# Substitutions in a minibinder against a cyanobacterial TPR protein

The target is a tetratricopeptide TPR_1 repeat-containing protein from Cyanophyceae.

Target sequence: MNHKFKVVAWIKPFGYLALGYLTAMSPFPPVLAKTPTTNHNHSNIMTRQTALPTQPEFQLAQMGENRDEERTRFIQAADALSSQEKFTEAEEILRKLIERYPKYAVAHYKLGNVLFRQEKAEEAIAAYQQAIEHNSRYALAYNAIGMVRARQGRWQEAITEYQKALEINPEYGEALTHLGQAFWQQGRRDEALASLEKALSIFRSQNRRDQAYRLEQLLRELKSDDDPSVA

Starting binder sequence: SLKEFLKKEVKTSKSANKLAKKLLKEIKKNPELYEEIKNFLFLVPIAAQDGTGSDEIIGDFAQIVLYLLLTKYKKYKKKQ

This is the structural model for those sequences.
């Protein structure tokens, strides 16, 4: 099992459980949706941080947070807002996180997801590309670009991105599933089935029974179909 | 609302193929629904993969429903 995907799966359940706890410890209320006015409400963290050492950093230490804890708190706040479909507010939190930690690839990736949920396809891709710039082995970001292209019906471009994700992580079952979908939509039956069978084998080896069961059902339906969706 | 209908169907359906057939039937009655249904099903996997879904909707199930729906829709349009 790939450690990247274990971490992602672990974060998902942890994020739900920790939401109330982090909110209580957060200096940022979850409804910072009161939001930047344009350029004059500057609440500019950069301005305070470029002053002489050290009062803001001391106050953060008094709250018991380090850089890893602060970044996690921002991500969890953004995720909580996204789960409530408050995408403008989630975007604001993530842009503030990026201002403070511009090389933090996770923040750019999460911004891409929020933009994709808002159907802002090209902005989402730009954010995912920023995530890749700061972590060139970010298989999740390549897969996400592929999903944006698939939503647009640009199946060959989706295939290219899924294959990049699989070059980084050959055991990325979800990317193999997406790749199989894209091949099928292009009428490439044998390649589609091969990708889906490999995804099934991976989900089984990872004890991901729900994903394996559903993929088995899909494969049975596709194998009984003598007219794949050819363009 | 269509979104509430789709959330319920994805949560309660036991067969992706049966749901895809049901959705295609609704699209045949009202073709404008196709883009809305397609958009909903594409966005659920992002929420599930990211851990930001507000429901217990399973993103991999929605992805499989979408795959089957796209396939069935192409066959339907090819016959037109």
């Amino acid at each position: 099992m790939n450690h990247k995907f274990k971490v992602v799966a672990w974060i998902k359940p942890f994020g739900y459980l920790a939401l109330g706890y982090l909110t209580a410890m957060s200096p940022f209320p979850p409804v910072l949706a009161k939001t930047p006015t344009t350029n004059h409400n500057h609440s500019n963290i950069m301005t305070r941080q470029t002053a002489l050492p050290t009062q803001p950093e001391f106050q953060l230490a008094q709250m018991g947070e380090n850089r890893d804890e602060e970044r996690t708190r921002f991500i969890q706040a953004a995720d909580a807002l996204s789960s409530q479909e408050k995408f403008t507010e989630a975007e604001e939190i993530l842009r503030k996180l990026i201002e403070r930690y511009p090389k933090y690839a996770v923040a750019h990736y999460k911004l891409g997801n929020v933009l994709f949920r808002q159907e802002k396809a090209e902005e989402a891709i730009a954010a995912y590309q920023q995530a890749i710039e700061h972590n060139s082995r970010y298989a999740l970001a390549y897969n996400a670009i592929g999903m944006v292209r698939a939503r647009q019906g640009r199946w060959q471009e989706a295939i290219t991105e899924y294959q990049k994700a699989l070059e980084i992580n050959p055991e990325y079952g979800e990317a193999l599933t997406h790749l199989g979908q894209a091949f099928w939509q292009q009428g490439r039956r044998d390649e589609a089935l091969a990708s889906l069978e490999k995804a099934l084998s991976i989900f089984r080896s990872q004890n991901r029974r729900d994903q394996a069961y559903r993929l088995e059902q899909l494969l049975r339906e596709l194998k009984s179909d003598d007219d794949p969706s050819v363009a | 609302s269509l979104k509430e209908f789709l959330k319920k169907e994805v949560k309660t359906s036991k067969s992706a193929n049966k749901l895809a057939k049901k959705l295609l039937k609704e699209i045949k009655k009202n073709p404008e629904l196709y883009e809305e249904i397609k958009n909903f099903l594409f966005l659920v996997p992002i929420a599930a993969q990211d851990g930001t879904g507000s429901d217990e909707i399973i993103g991999d199930f929605a992805q499989i429903v979408l795959y089957l729906l796209l396939t069935k829709y192409k066959k339907y349009k090819k016959k037109q």

All structures and changes in binding described here are computed predictions, not measurements.

## The central contacts of helices 3 and 4

The starting binder is the first template, the best design so far on which each candidate is built. Its Ile46, in helix 3, rests against the target's Asn113, Phe116, Arg117 and Met147. Is Ile46Thr expected to be affinity-enhancing, affinity-reducing or neutral?

It is predicted to be about neutral, and the template stays. Thr46 keeps only the target's Phe116, and the binder shifts, costing its Asp50 and Thr52 some contacts. These losses do not explain the even result.

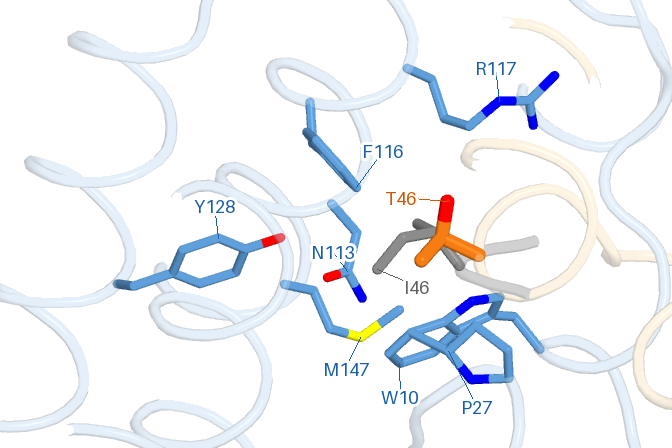
Ile46Thr, with the old side chain gray, the new one orange and target residues blue, including Asn113, Phe116, Arg117 and Met147. In every panel, a dashed line is a polar contact in that particular model; the text counts only contacts that most of the models share.

Binder Asp60, in helix 4, lies against the target's Gln211. What consequence would you predict from Asp60Phe for target engagement?

Engagement is predicted to be far stronger, and this candidate becomes the template. The ring keeps Gln211 and adds the target's Thr177, Phe203 and Arg214, while binder Lys14 gains a backbone hydrogen bond to that arginine. A large nonpolar side chain probably fills space beside Phe203 that a short, charged one cannot.

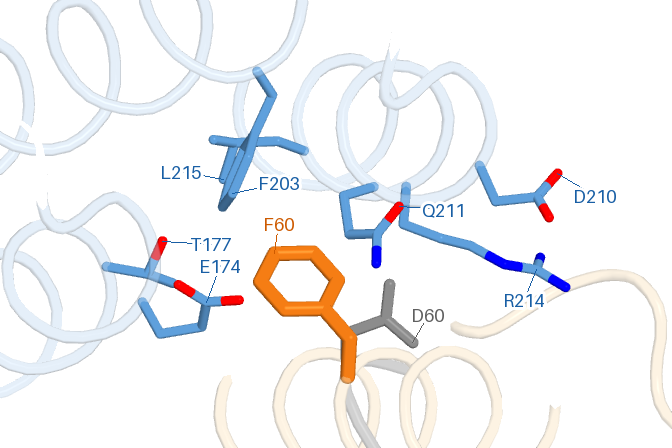
Asp60Phe among target residues including Thr177, Phe203, Gln211 and Arg214.

Binder Leu43, in helix 3, leans on the target's Phe116 and Arg117. Could you say whether Leu43Gly is expected to lose or gain affinity relative to the template?

It gains predicted affinity and is carried forward. Glycine only grazes those residues, but binder Lys38 now hydrogen-bonds to the backbone of target Arg151, and binder Asn39 moves its hydrogen bond from Arg151 to target Glu119. Removing the side chain may let the helix settle more favorably.

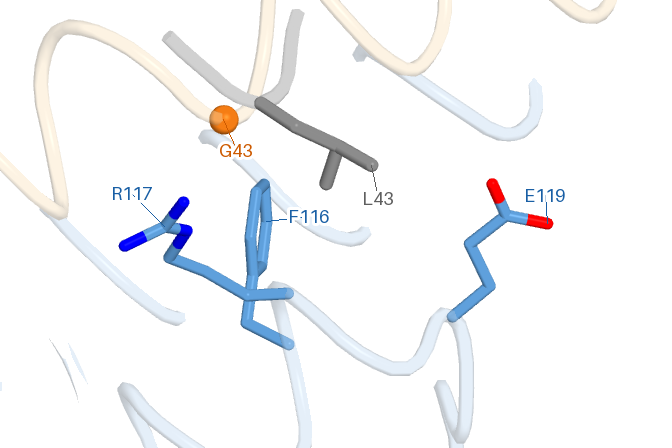
Leu43Gly beside the target's Phe116, Arg117 and Glu119.

## The binder's loops

Binder Thr52, in the loop between helices 3 and 4, has no lasting target contact in this template. How would modelled binding shift if the binder took on Thr52Val?

It would likely weaken greatly, so threonine stays. Valine finds no stable partner either, and the binder adopts a different pose. The hydroxyl might help shape the loop, but direct contacts offer no explanation.

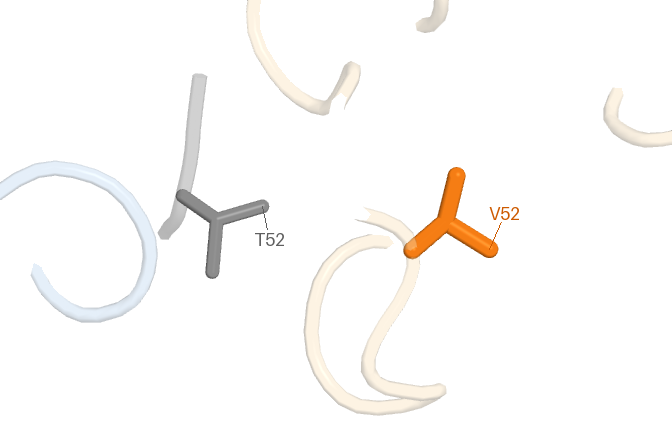
Thr52Val, with the old binder laid onto the new pose and no target residue near enough to draw.

Binder Ser13, in the loop after helix 1, only brushes the target's Arg214. Would you class Ser13Ala as enhancing, reducing or neutral for predicted affinity?

It reduces predicted affinity and is dropped. Alanine brushes the same arginine, yet binder Lys38, Phe42 and Phe60 lose contacts with target Arg151, Phe116 and Glu174, respectively. The effect seems indirect, perhaps passing through the loop's conformation.

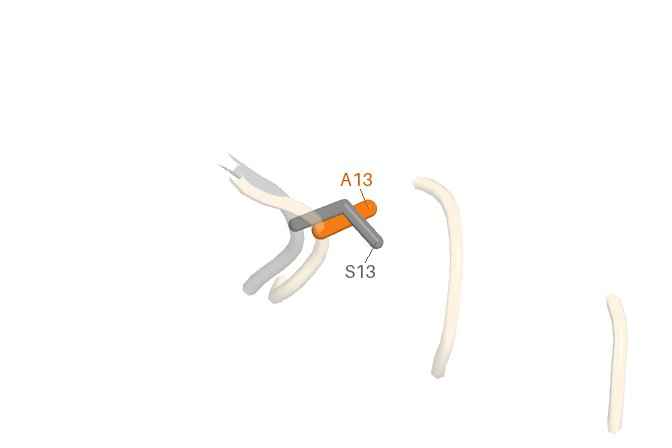
Ser13Ala, with no target residue close enough to be shown.

## Helix 3 and the surrounding contacts

Binder Phe42, in helix 3, nestles against the target's Phe116, Ala150 and Arg151. What would you predict Phe42Leu does to engagement?

Far weaker engagement is predicted, and the template stands. The binder sits differently, with Leu42 just skimming target Ile11. Leucine is also hydrophobic, so this patch probably needs the breadth or flatness of a ring.

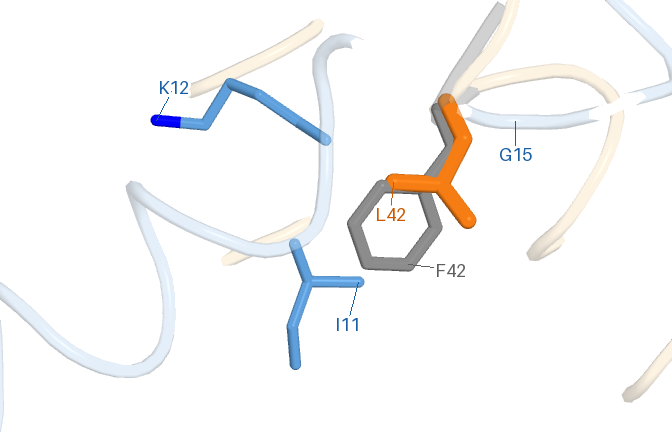
Phe42Leu near the target's Ile11, Lys12 and Gly15, with the old binder overlaid on the new pose.

Binder Pro45, in helix 3, contacts target Met147. Binder Tyr67, in helix 4, lies against target Thr177, His178, Gln181 and Leu218, hydrogen-bonding to the histidine. Does Pro45Ser/Tyr67Glu lose or gain predicted affinity?

It loses a great deal of predicted affinity and is set aside. In a different pose, Ser45 grazes target Gln181 and Glu67 hydrogen-bonds to target Gln185. Charge may suit the ring's site poorly, or losing proline may reshape helix 3, and the effects cannot be separated.

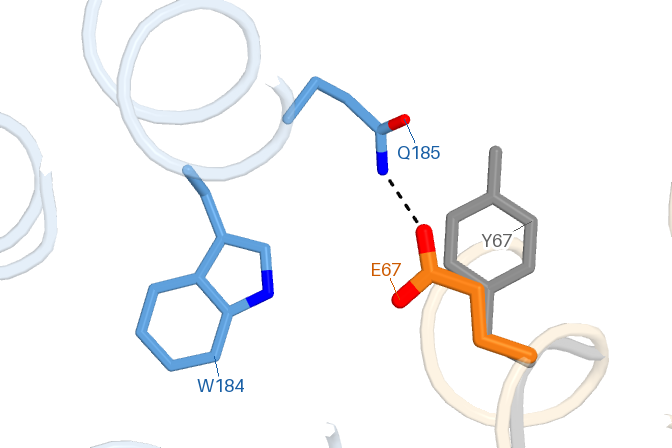
Tyr67Glu near the target's Trp184 and Gln185, with the old binder overlaid on the new pose.

Binder Lys3, in helix 1, forms a salt bridge with target Glu85, and binder Lys14, in a loop, makes a backbone hydrogen bond to target Arg214. How would modelled binding respond to Lys3Tyr/Lys14Glu?

It would likely weaken sharply, so both lysines stay. Tyr3 has no lasting partner, and Glu14 hardly reaches target Tyr213 and Gln217. As the binder shifts, its Lys7 also lets go of Glu85, and its Asn17 leaves target Glu221. Lost charge pairing plausibly contributes, though neither substitution is tested alone.

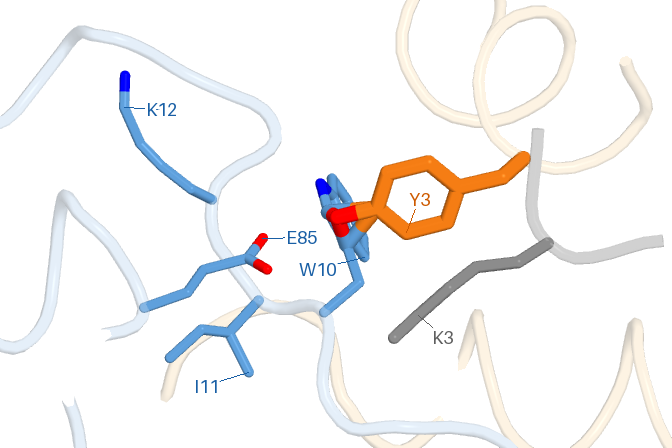
Lys3Tyr with the target's Trp10, Ile11, Lys12 and Glu85.

In binder helix 3, Asn39 hydrogen-bonds to target Glu119 and touches target Arg151, while Gln49 hydrogen-bonds to target Tyr109. Is Asn39Lys/Gln49Ser expected to enhance affinity, reduce it or be neutral?

It is predicted to reduce affinity and is not kept. Lys39 meets Glu119 without a hydrogen bond or salt bridge, Ser49 scarcely reaches target Tyr109 and Asn113, and binder Lys38 loses its bond to Arg151. Either amide may supply a geometry that its replacement lacks.

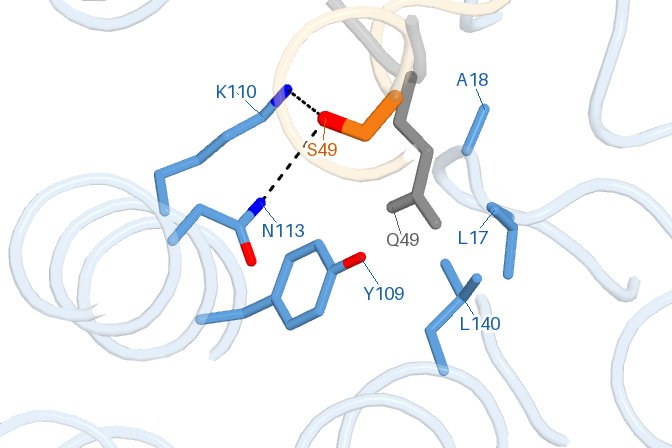
Gln49Ser with target residues including Tyr109, Lys110, Asn113 and Leu140.

## Aromatic and polar sites along helices 3 and 4

Binder Phe60 contacts the target's Glu174, Thr177, Phe203, Gln211, Arg214 and Leu215, and binder Tyr67 meets the target's Thr177, His178, Gln181 and Leu218. What consequence for engagement would you predict from Phe60Asp/Tyr67Gln?

Predicted engagement is far weaker, and both rings stay. The binder shifts, leaving Asp60 with only Gln211, and Gln67 with Gln181 and Leu218. Reversing the large gain from Asp60Phe probably explains much of this, while glutamine's share is unknown.

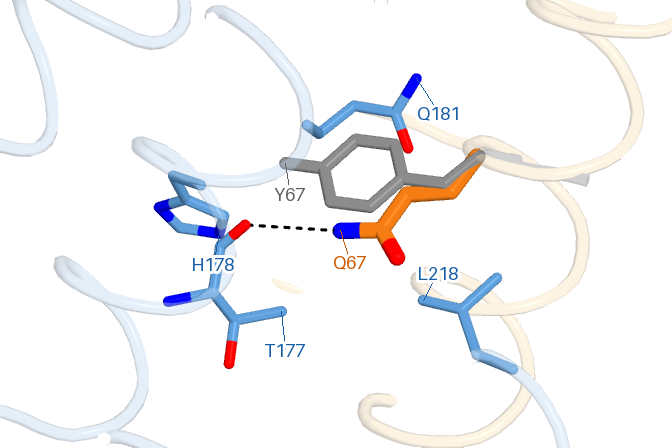
Tyr67Gln with the target's Thr177, His178, Gln181 and Leu218.

Binder Asp50, in helix 3, forms a salt bridge with target Lys110 but also lies against the like-charged target Asp79. Would you expect Asp50Lys to lose or gain affinity?

A large loss is predicted, so aspartate stays. The binder shifts, Lys50 merely brushes target Val31, and other helix 3 contacts disappear. Pairing with Lys110 probably matters more than relieving repulsion from Asp79.

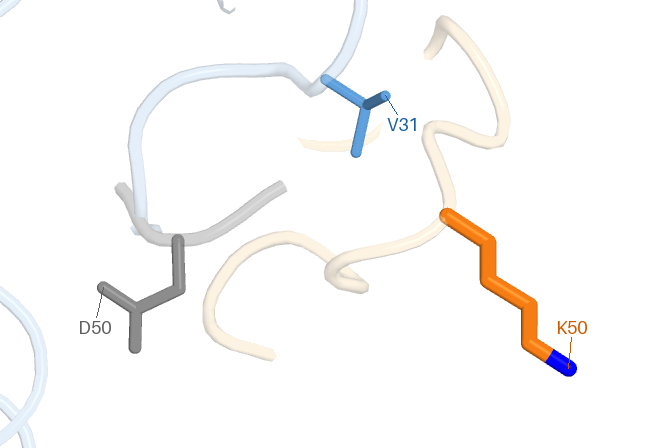
Asp50Lys near the target's Val31, with the old binder overlaid on the new pose.

Binder Lys74, late in helix 4, hydrogen-bonds to the backbone of target Gln185. How would modelled binding shift with Lys74His?

It would likely become much weaker, and the template is unchanged. The binder lies differently, and His74 holds no consistent contact. Histidine may be too short and rigid to reach where lysine's flexible chain does.

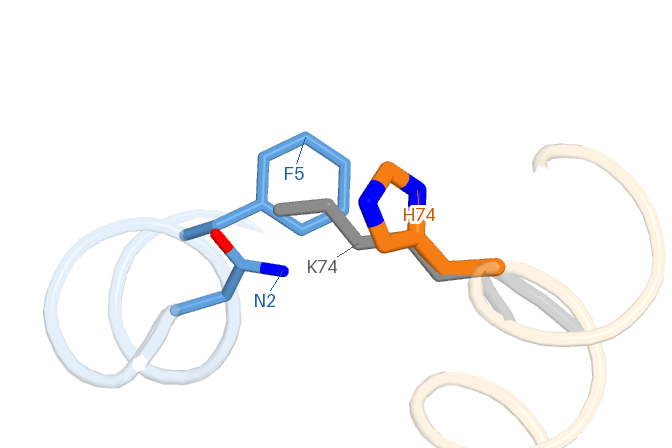
Lys74His near the target's Asn2 and Phe5, with the old binder overlaid on the new pose.

Binder Gly43, in helix 3, sits just within reach of target Phe116 and Arg117. Should Gly43Ser be classed as enhancing, reducing or neutral for predicted affinity?

It strongly reduces predicted affinity, so glycine stays. The pose changes, with Ser43 grazing target Arg151. Size alone cannot explain this, since the larger leucine was accommodated here. A polar hydroxyl may be costly to bury beside Phe116.

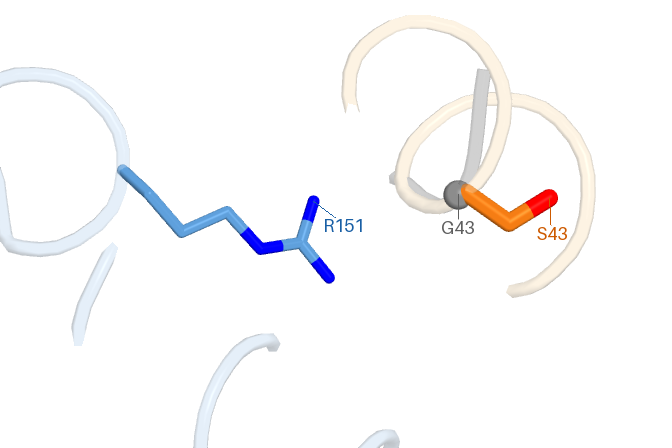
Gly43Ser near the target's Arg151, with the old binder overlaid on the new pose.

Binder Lys38, in helix 3, hydrogen-bonds to the backbone of target Arg151, while binder Tyr67 bonds to target His178 and rests on residues including Gln181 and Leu218. What would you predict for engagement with Lys38Ile/Tyr67Glu?

Much weaker engagement is predicted, and neither substitution is kept. In an altered pose, Ile38 has no stable partner and Glu67 again hydrogen-bonds to target Gln185. The repetition casts suspicion on glutamate, although the lost lysine bond may also matter.

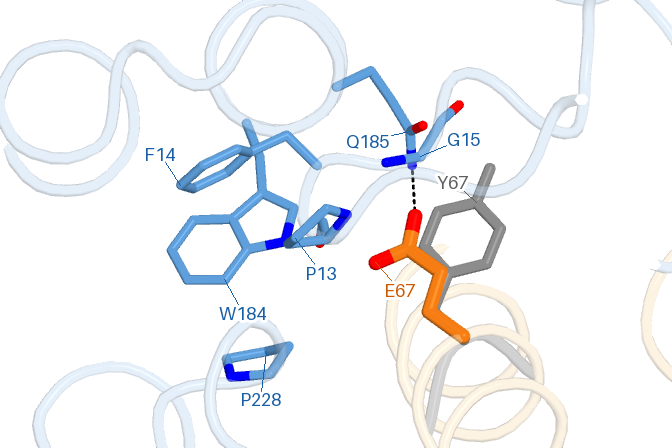
Tyr67Glu near target residues including Trp184, Gln185 and Pro228, with the old binder overlaid on the new pose.

## Helix 4 and the target's C-terminal helices

In binder helix 4, Ile57 touches target Asp210, and Tyr67 lies against target Thr177, His178, Gln181 and Leu218. Can you tell whether Ile57Val/Tyr67Phe is expected to lose or gain affinity?

It gains predicted affinity and becomes the template. Val57 keeps Asp210, while Phe67 gives up the hydrogen bond to His178 and settles among target Gly180, Gln181, Trp184, Leu196, Leu218 and Leu222. Shedding the hydroxyl plausibly suits this largely nonpolar pocket, but the gain belongs to the pair.

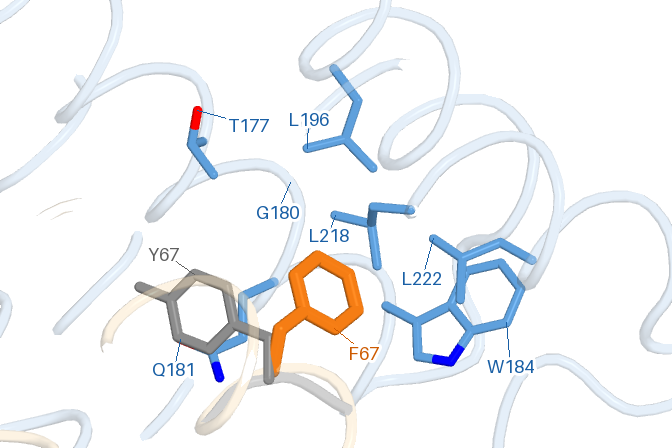
Tyr67Phe among target residues including Trp184, Leu196, Leu218 and Leu222.

Binder Lys3 pairs with target Glu85, and binder Ile64, in helix 4, rests on target Leu218. How would modelled binding change under Lys3Glu/Ile64Tyr?

It would likely weaken, so the template stands. Glu3 now faces a like charge in Glu85. In a shifted pose, Tyr64 keeps Leu218 and takes over target Thr177, Arg214 and Leu215 from binder Phe60. Repulsion, competition between the rings, or both could be responsible.

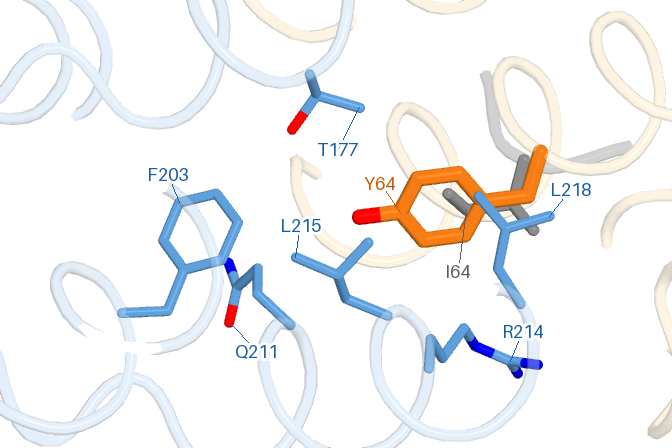
Ile64Tyr with target residues including Thr177, Arg214, Leu215 and Leu218.

Binder Gln63, in helix 4, touches target Thr177 and hydrogen-bonds to target His178 and the backbone of target Glu174. Is Gln63Asn expected to be affinity-enhancing, affinity-reducing or neutral?

The prediction is roughly neutral, and glutamine stays. The shorter Asn63 loses those bonds and only skims target Met147, His178 and Gln181. The bonds may be worth little more than the ones to water that they replace.

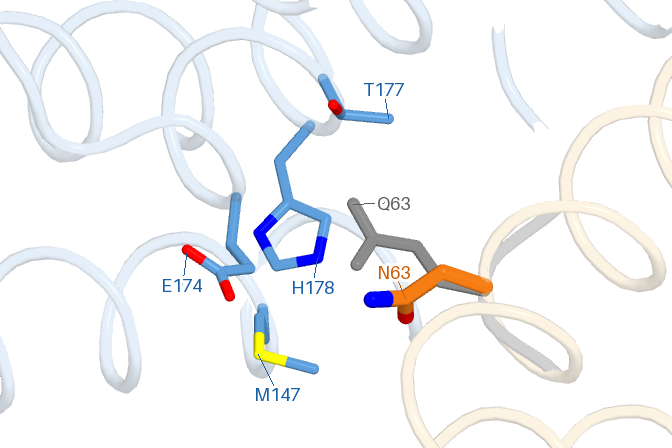
Gln63Asn with the target's Met147, Glu174, Thr177 and His178.

Binder Gln63 thus still bonds to target Glu174 and His178, and binder Phe67 fills the target pocket around Trp184 and Leu218. What consequence would you predict from Gln63Phe/Phe67Glu?

Engagement is predicted to be far weaker, and the candidate is dropped. The binder takes another pose, where Phe63 grazes target Gln181 and Gln185, and Glu67 hardly meets target Trp184 and Gln185. A carboxylate probably cannot replace the pocket's ring, though added bulk at binder position 63 could contribute.

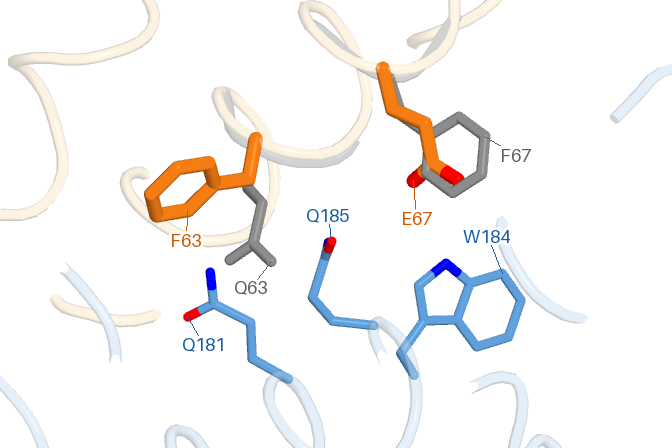
Gln63Phe/Phe67Glu near the target's Gln181, Trp184 and Gln185, with the old binder overlaid on the new pose.

## The interface as a whole

The best design carries Leu43Gly/Ile57Val/Asp60Phe/Tyr67Phe and is predicted to bind far better than the start.

Its sequence: SLKEFLKKEVKTSKSANKLAKKLLKEIKKNPELYEEIKNFLFGVPIAAQDGTGSDEVIGFFAQIVLFLLLTKYKKYKKKQ

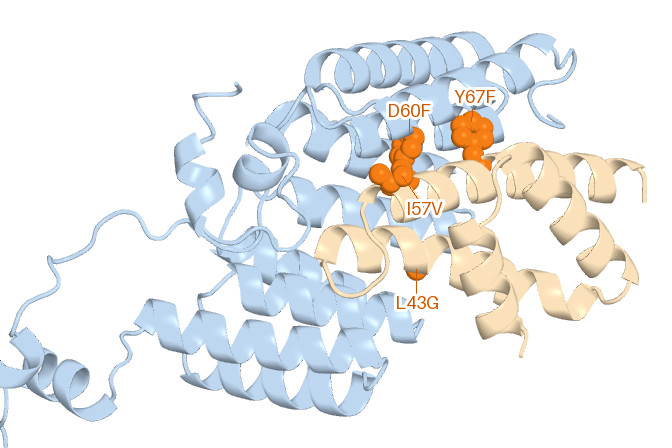
The whole final complex, with the target pale blue, the binder pale orange and side chains that differ from the start as orange spheres.

The predictions favor a binder anchored by phenylalanines: at position 42 against target Phe116, Ala150 and Arg151, at 60 beside target Phe203, and at 67 in the target pocket of Trp184, Leu196, Leu218 and Leu222. Single substitutions support the first two, whereas the evidence for 67 comes from pairs.

Around these anchors, they favor binder Asp50 paired with target Lys110, binder Lys74 reaching the backbone of target Gln185 and, less certainly, binder Lys3 facing target Glu85. Glycine does best of the residues tried at binder position 43, and the loop residues Ser13 and Thr52 are worth keeping although their contacts do not show why. Binder positions 46 and 63 tolerate threonine and asparagine, respectively.

The predictions argue against leucine at binder position 42, serine at 43, lysine at 50, aspartate at 60 and histidine at 74. Paired substitutions also suggest avoiding glutamate or glutamine at 67, a competing ring at 64, and the joint loss of the amides at 39 and 49.